# Nanobody mutations at the surface of a DUF5069 protein

The target is a bacterial DUF5069 domain-containing protein.

Target sequence: MKNVGLRSPSEQVGGFVYFGRMVDQMRAHASGQLPPDYQANLGKGLDELCVNFLGVSYNLVVQYVSEGLSDEAILQSCFGMGHRPSEAEIYNLHVERIHA

Starting nanobody, numbered sequentially along the chain: QVQLQESGGGSVQAGGSLRLSCVASGSTFSDYEMDWYRQAPGKQRELVAGINTDGRTNYGDFVKGRFTISRDNAKNTVYLQMDSLKPEDTAVYYCAAIYETPGGGFTLYWGHGTQVTVSS

A model of the two together, with the target as the first chain:
Amino acid sequence: MKNVGLRSPSEQVGGFVYFGRMVDQMRAHASGQLPPDYQANLGKGLDELCVNFLGVSYNLVVQYVSEGLSDEAILQSCFGMGHRPSEAEIYNLHVERIHA
Amino acid sequence: QVQLQESGGGSVQAGGSLRLSCVASGSTFSDYEMDWYRQAPGKQRELVAGINTDGRTNYGDFVKGRFTISRDNAKNTVYLQMDSLKPEDTAVYYCAAIYETPGGGFTLYWGHGTQVTVSS
């Protein structure tokens, strides 16, 4: 479990915690390397909070991953389609993980 | 359950250095990701640095190479070496411990915080 190769939820992409972890899970799933218990949780919990902050659907992000985009390119595409979170919204994502 | 206690805060002049420590008790320390957060008056808490169970580190953009996180699993301690301190670094610094549960869930524990004050 600890050696799944996924980034920590605290690692940032473009100043956003968790986004990199979510994308790692998507990439691992696409390559058949995501364990079943992780698969059961895809799109739920913090994944759902993350995409709601960005104003996009989970499956849209999966589509960007399937297109081979980099982390930053995916994030910028989400900003174009959805919502650029404020610092306050980013802090609330941190707090929910902290108190969960 | 893990309990966290920070130390090493204090007052320094701009350009100075401080080393923060956070001692963990009550659990197997090597299983936790350890983070430092900070919160200045009137501002929201923000990530300063994190160190994974395998030793990989990450830093907030504002750090710009001035701070270094490290851990000593034998001492159940995480450190934050802060160099080239600026007045804007003035904040309460919090230690946090993160445990990943099966299936990608997380449990997070906070320390009590230690004050860092940087005067010009």

All structures and binding effects described here are computed predictions, not laboratory measurements.

## Contacts across the three CDR loops

Trial 1. What happens when the binder has serine in place of Asn58, phenylalanine in place of Gly104 and isoleucine in place of Leu108? Asn58 rests against the target's Glu11, Gly104 grazes its Arg21 and Tyr38, and Leu108 contacts its Ile98.

Result: The variant is a poorer predicted binder, with no reliable pose, and is dropped. Phenylalanine may crowd the glycine's space, but no mutation is isolated.

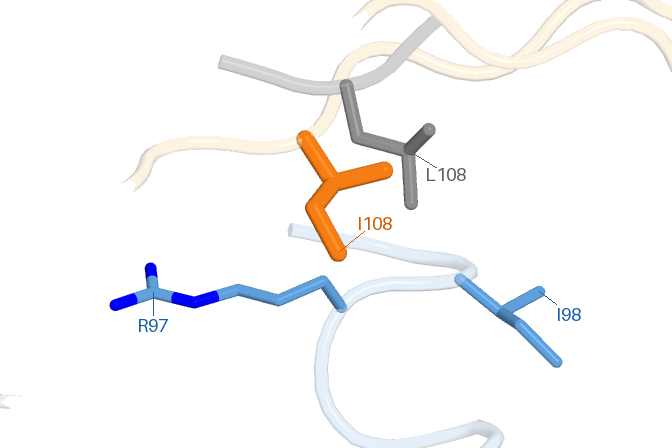
Isoleucine in place of Leu108 near the target's Arg97 and Ile98, with the old side chain gray, the new one orange and target residues blue. In every panel, a dashed line is a polar contact in that particular model; only those that persist from model to model count as bonds in the text.

Trial 2. Can the binder take asparagine in place of Asp35, which hydrogen-bonds to the target's Ser10, and aspartate in place of Asn58, beside the target's Glu11?

Result: The pair is predicted to weaken binding and is not kept. Its placement is uncertain, though Asp58 and Glu11, both negative, might repel.

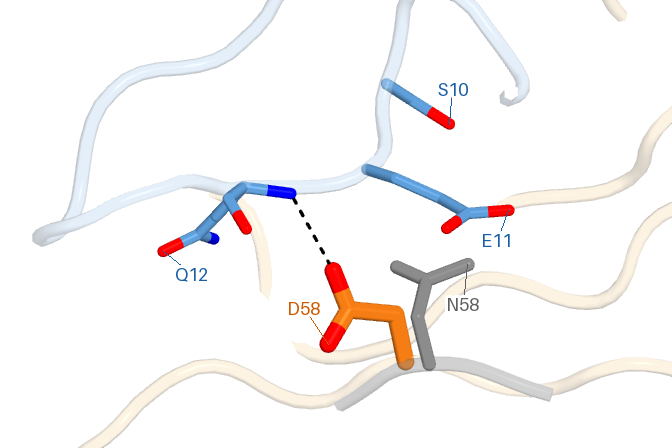
Aspartate in place of Asn58, with the target's Ser10, Glu11 and Gln12.

Trial 3. What about aspartate in place of Glu100, which forms a salt bridge with the target's Arg21 and a hydrogen bond with its Tyr38?

Result: This mutation is inferior by the score and is set aside. Aspartate keeps the charge with less reach, but without a dependable pose the cause is unclear.

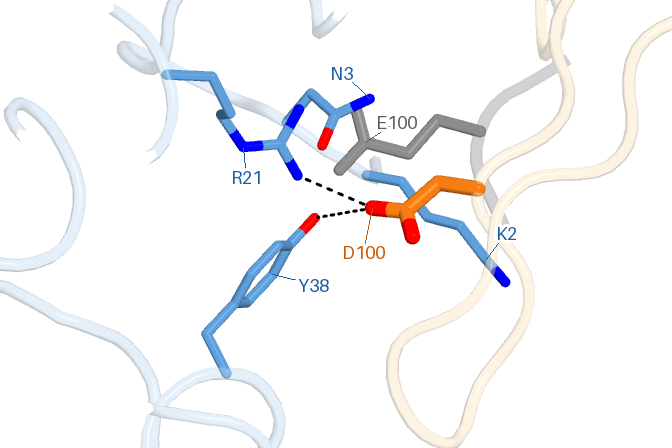
Aspartate in place of Glu100, near the target's Arg21 and Tyr38.

Trial 4. Suppose aspartate in place of Glu100 comes with isoleucine in place of Phe106, whose ring lies against the target's Pro9 and Leu46. What then?

Result: The combination is predicted to be tolerated, without gain, so the starting design stays. Asp100 holds the salt bridge but not the Tyr38 hydrogen bond, Ile106 keeps both packing partners, and the binder's Pro102 meets the target's Tyr38. The shorter acid can apparently reach Arg21.

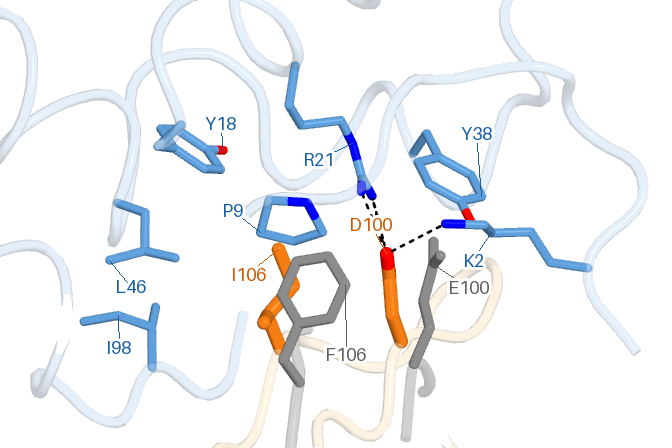
Isoleucine in place of Phe106 and aspartate in place of Glu100, with the target's Pro9, Arg21, Tyr38 and Leu46.

Trial 5. How does the binder fare with glutamate in place of Asp35, leucine in place of Arg56 and asparagine in place of Phe106? The originals contact the target's Ser10, Glu11 (by a salt bridge), and Pro9 and Leu46, respectively.

Result: The set is predicted to destabilize the complex and is discarded. No clear pose emerges; losing either the positive charge or the hydrophobic ring could be responsible.

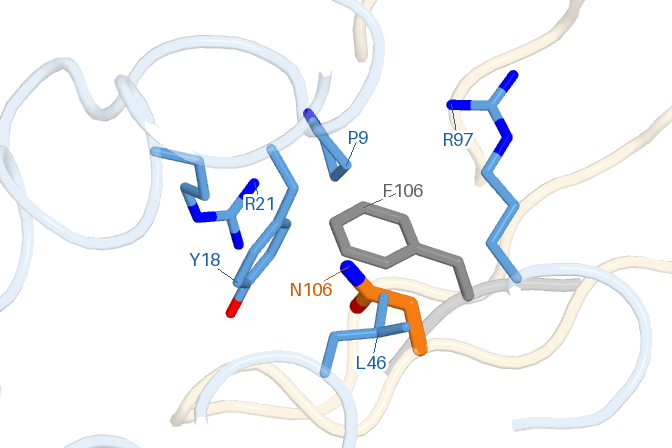
Asparagine in place of Phe106, near the target's Pro9, Tyr18 and Leu46.

Trial 6. What does aspartate in place of Gly104 do, so close to the target's Arg21 and Tyr38?

Result: It is predicted to be damaging, and glycine stays. The pose is unreliable, but the loop may need glycine's small size or flexibility, which would also fit trial 1.

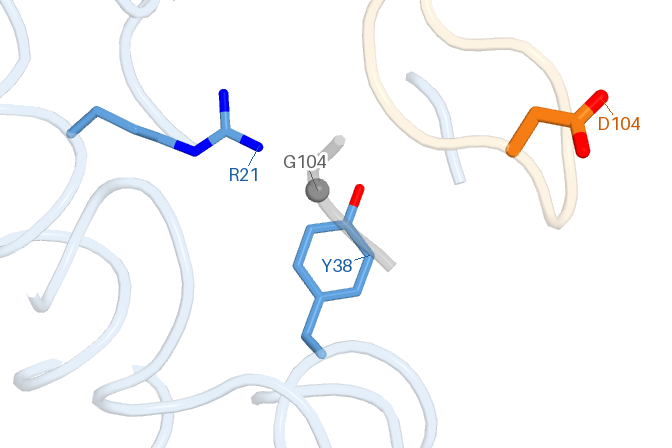
Aspartate in place of Gly104, overlaid on the earlier pose beside the target's Arg21 and Tyr38.

Trial 7. What follows from isoleucine in place of Gly103 and tryptophan in place of Phe106? The Gly103 backbone hydrogen-bonds to the target's Asp37 and Asn41, while Phe106 covers its Pro9 and Leu46.

Result: A poorer predicted binder emerges and is not kept. It cannot be placed with confidence, and either added bulk might obstruct the loop.

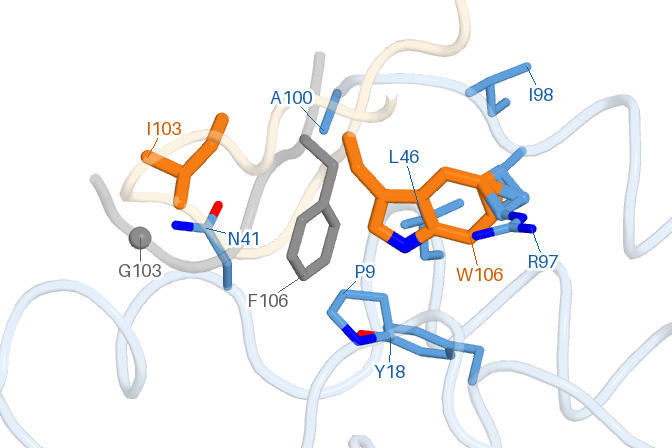
Tryptophan in place of Phe106 and isoleucine in place of Gly103, with the target's Pro9, Asn41 and Leu46.

## CDR1 and CDR3 around the target's Pro9 and Arg21

Trial 8. What comes of tyrosine in place of Glu33, which hydrogen-bonds to the target's Ser8?

Result: Tyrosine is predicted to strengthen binding greatly, giving the best design so far. Tyr33 lies against the target's Ser8 and Pro9 and hydrogen-bonds to its Asn3 and Arg21; the binder's Ile98 also reaches Pro9. The likely advantage is a ring that covers the target's loop while holding a hydroxyl out to polar partners.

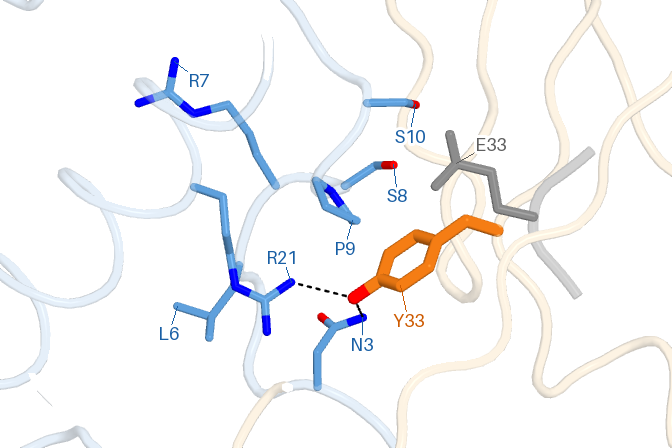
Tyrosine in place of Glu33, with the target's Asn3, Ser8, Pro9 and Arg21.

Trial 9. How about glutamine in place of Tyr33, glutamine in place of Arg56 and lysine in place of Pro102? Tyr33 has the contacts just described, while Arg56 and Pro102 only brush the target's Arg7 and Asp37, respectively.

Result: The variant is far inferior by the score, lacks a trustworthy pose and is dropped. Losing the ring is a plausible cause, although the other mutations may contribute.

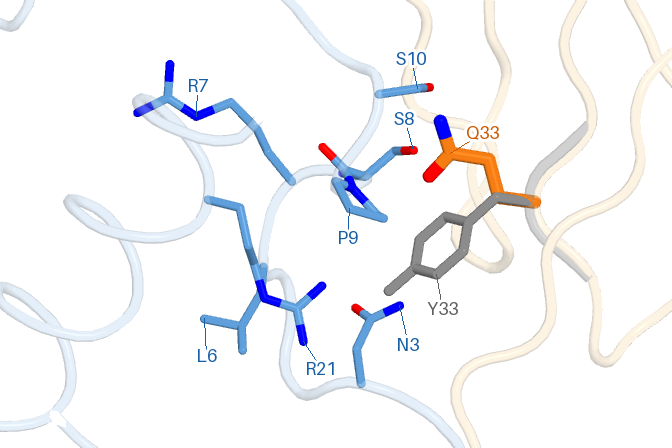
Glutamine in place of Tyr33, overlaid on the earlier pose near the target's Ser8, Pro9 and Arg21.

Trial 10. What if aspartate in place of Glu100 accompanies tryptophan in place of Leu108? Glu100 engages the target's Arg21 and Tyr38, and Leu108 its Ile98.

Result: Together they are predicted to stabilize the complex, and both are carried forward. Asp100 preserves the glutamate's contacts. Trp108 spreads over the target's Ser10, Ile98 and His99 and hydrogen-bonds to that Ile98's backbone. Tyr33 gains the target's Leu6 backbone and Arg7, and Pro102 settles against its Asp37. The broader ring may help, but it is never tested alone.

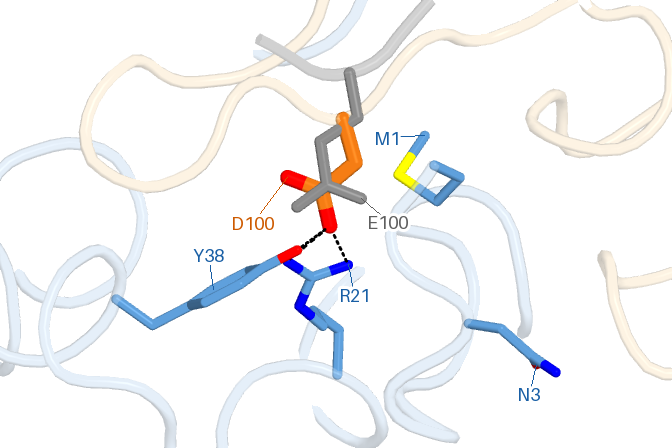
Aspartate in place of Glu100, with the target's Asn3, Arg21 and Tyr38.

Trial 11. What is the effect of lysine in place of Tyr33, which now spans the target's Leu6 to Pro9 and hydrogen-bonds to its Arg21?

Result: The outcome is a far poorer predicted binder with no convincing pose, so tyrosine stays. Lysine, like glutamate and glutamine, probably cannot replace the flat ring, and its charge may repel Arg21.

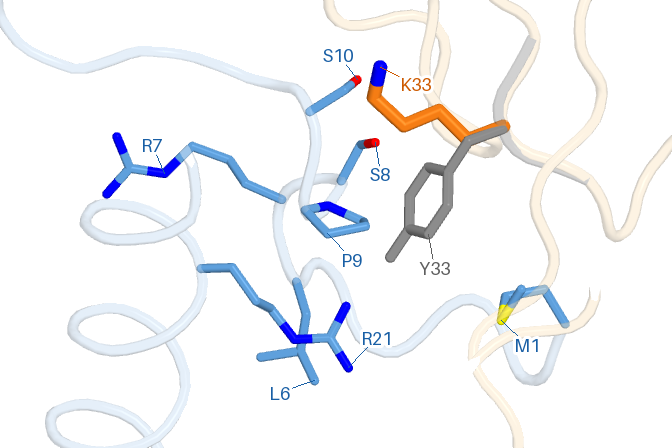
Lysine in place of Tyr33, overlaid on the earlier pose near the target's Arg7, Pro9 and Arg21.

Trial 12. What does leucine in place of Thr101 do, at a position with no lasting target contact?

Result: It is predicted to be tolerated, with little change, and is not adopted. Leucine finds no steady partner either, which probably explains the indifference.

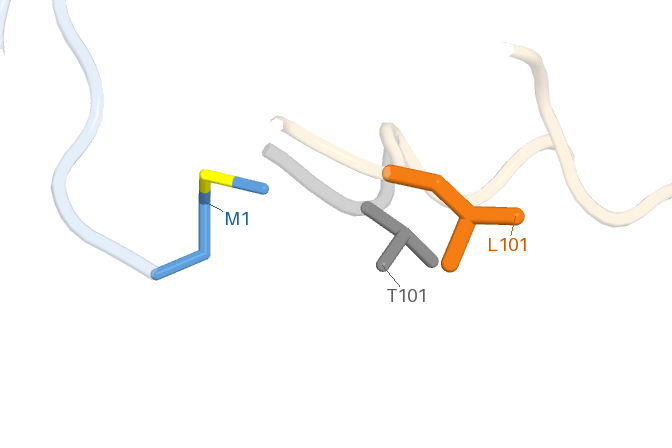
Leucine in place of Thr101, with the target's Met1.

Trial 13. And leucine in place of Asp31, which initially pairs with the target's Lys2 but now only skims its Met1?

Result: The designs are about level by the score, and Asp31 remains. Leu31 makes no persistent contact, suggesting this position now contributes little.

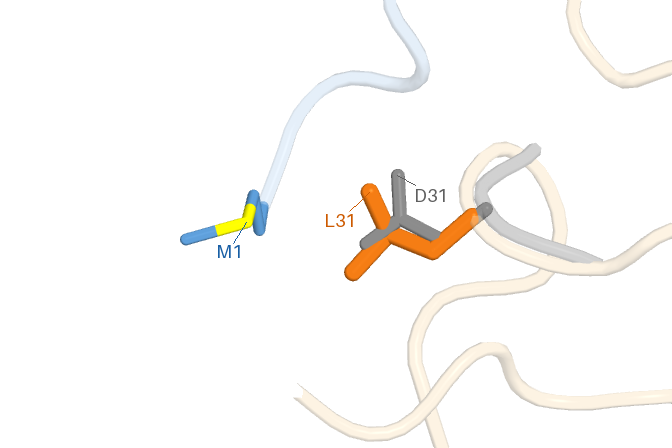
Leucine in place of Asp31, with the target's Met1.

## CDR2 and the tip of CDR3

Trial 14. How does valine in place of Asn58 fare against the target's Glu11, where the asparagine rests?

Result: Valine is predicted to weaken binding and is rejected. It still contacts Glu11, and the binder's Arg56 gains a salt bridge there. However, Arg56 loses its hydrogen bond to the target's Gly5 backbone, and the binder's Tyr37 stops packing against the target's His94. A branched, nonpolar side chain may suit this polar spot poorly.

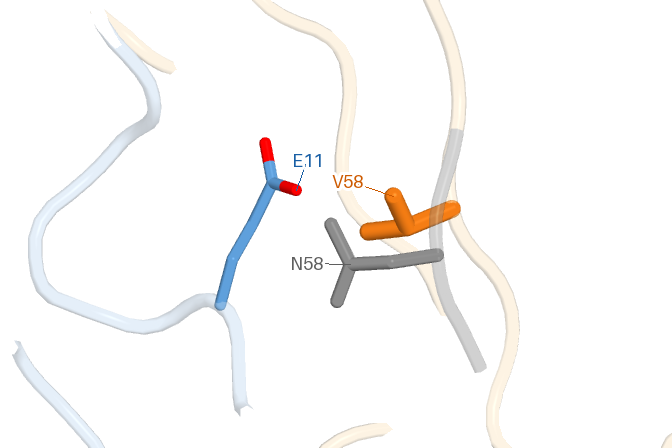
Valine in place of Asn58, beside the target's Glu11.

Trial 15. What happens with histidine in place of Asn58, leucine in place of Thr101 and glycine in place of Pro102? Asn58 touches the target's Glu11, Thr101 has no steady partner, and Pro102 rests on the target's Asp37 and Tyr38.

Result: The combination is predicted to be advantageous and becomes the best design so far. The pose shifts. His58 keeps Glu11 and hydrogen-bonds to the target's Ser10, Leu101 grazes its Asp37 and Asn41, and the Gly102 backbone hydrogen-bonds to Asn41.

Elsewhere, the binder's Leu47, Arg56 and Gly103 gain the target's Ser10, Leu6 and Tyr18, respectively. Tyr33 gives up Leu6 and Arg7, and Tyr37 its hydrogen bond to the target's His94. Leucine alone is neutral in trial 12, so histidine's polar reach or glycine's flexibility may matter more, but their effects cannot be separated.

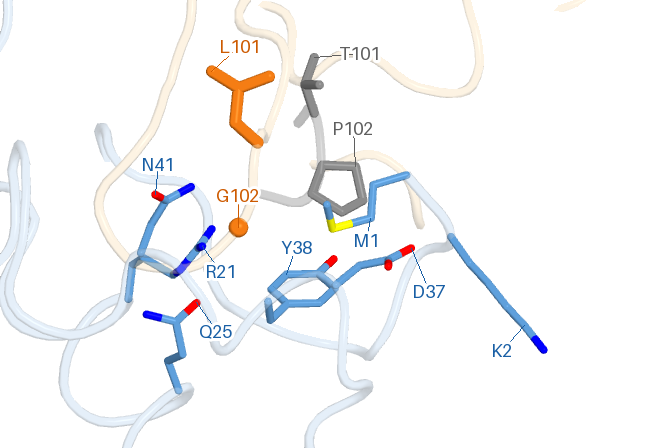
Glycine in place of Pro102 and leucine in place of Thr101, near the target's Asp37, Tyr38 and Asn41.

## The CDR3 contact with the target's Tyr18 and Leu46

Trial 16. What about leucine in place of Phe106, now nestled among the target's Pro9, Tyr18, Arg21 and Leu46?

Result: This variant is inferior by the score and is not kept. Leu106 retains those partners and Asp100 gains packing on the target's Tyr38, so the contacts alone do not explain the loss. A flat ring may fit more snugly.

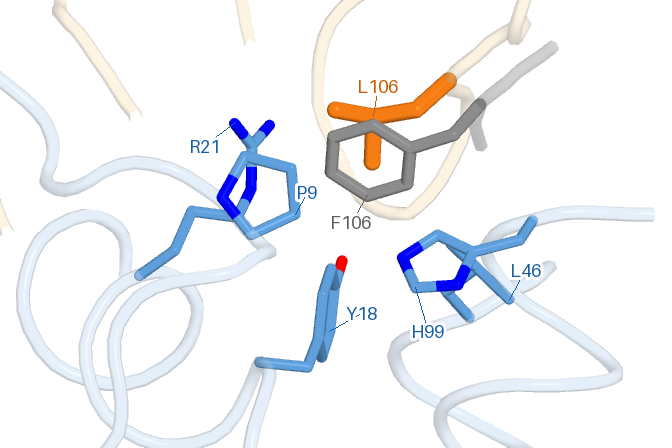
Leucine in place of Phe106, among the target's Pro9, Tyr18, Arg21 and Leu46.

Trial 17. How do glutamate in place of Asp100, histidine in place of Gly102 and tyrosine in place of Phe106 combine? Asp100 pairs with the target's Arg21, the Gly102 backbone bonds to its Asn41, and Phe106 sits as before.

Result: They are predicted to destabilize the complex and are discarded. Glu100 keeps the salt bridge and adds the target's Tyr38, His102 keeps Asn41, and Tyr106 trades packing on Arg21 for a hydrogen bond. Yet Gly103 loses its backbone hydrogen bonds to the target's Tyr18 and Arg21, and Leu47 leaves Ser10. The larger side chains may displace the loop, though none is singled out.

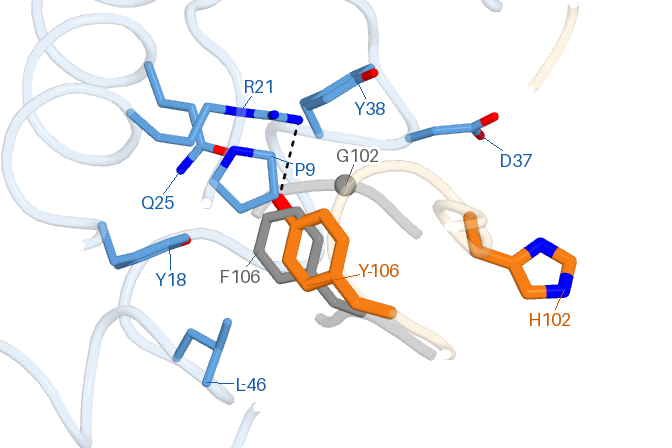
Tyrosine in place of Phe106 and histidine in place of Gly102, near the target's Tyr18, Arg21 and Tyr38.

Trial 18. What does isoleucine in place of Phe106 do by itself in that same hollow?

Result: It is predicted to weaken binding, so phenylalanine stays. Ile106 touches the target's Pro9, Tyr18 and Leu46 but misses Arg21. Since isoleucine is tolerated alongside Asp100 in trial 4, the preference for a ring may depend on the pose.

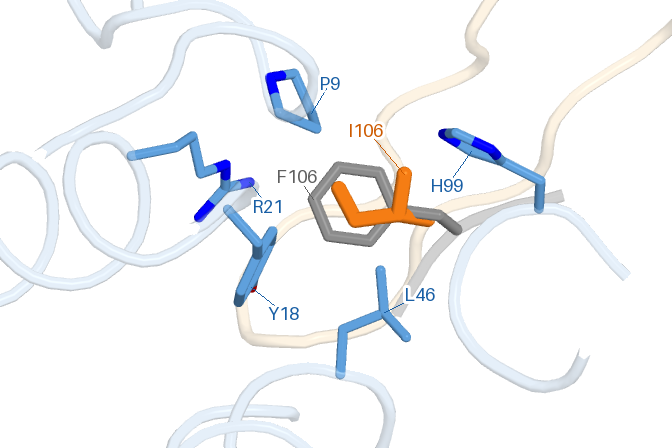
Isoleucine in place of Phe106, with the target's Pro9, Tyr18, Arg21 and Leu46.

## What the target wants from a binder

The best design overall comes from trial 15. It carries Tyr33, His58, Asp100, Leu101, Gly102 and Trp108, has a confidently modelled interface, and is a far better predicted binder than the start.

Final sequence: QVQLQESGGGSVQAGGSLRLSCVASGSTFSDYYMDWYRQAPGKQRELVAGINTDGRTHYGDFVKGRFTISRDNAKNTVYLQMDSLKPEDTAVYYCAAIYDLGGGGFTWYWGHGTQVTVSS

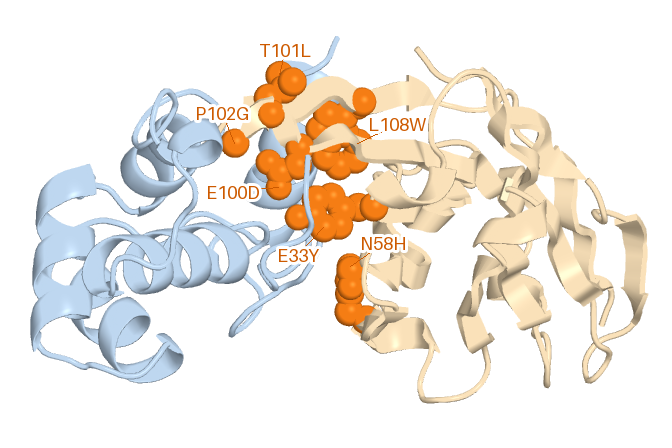
The final complex, with the target pale blue, the binder pale orange and side chains that differ from the start as orange spheres.

The predictions favor aromatic rings around the target's Pro9. Tyrosine at binder position 33, which also hydrogen-bonds to the target's Arg21, gives the clearest gain. Phenylalanine at 106 fits among the target's Pro9, Tyr18, Arg21 and Leu46. Trp108 arrives with an improvement, but its own contribution is uncertain.

They also favor an acid at 100 facing Arg21, and glycines at 102 to 104, whose backbone hydrogen-bonds to the target's Tyr18, Arg21, Gln25, Tyr38, Asn41, Leu46 and Asp47. Polar side chains serve the target's early loop: the binder's Asp35 and His58 bond to Ser10, while its Asn52 and Arg56 hold the backbone around Leu6.

The predictions argue against flexible polar or charged side chains at 33, valine at 58, bulk or charge at 103 and 104 and, in the final pose, leucine or isoleucine at 106. Leucine alone at 31 or 101 makes little predicted difference.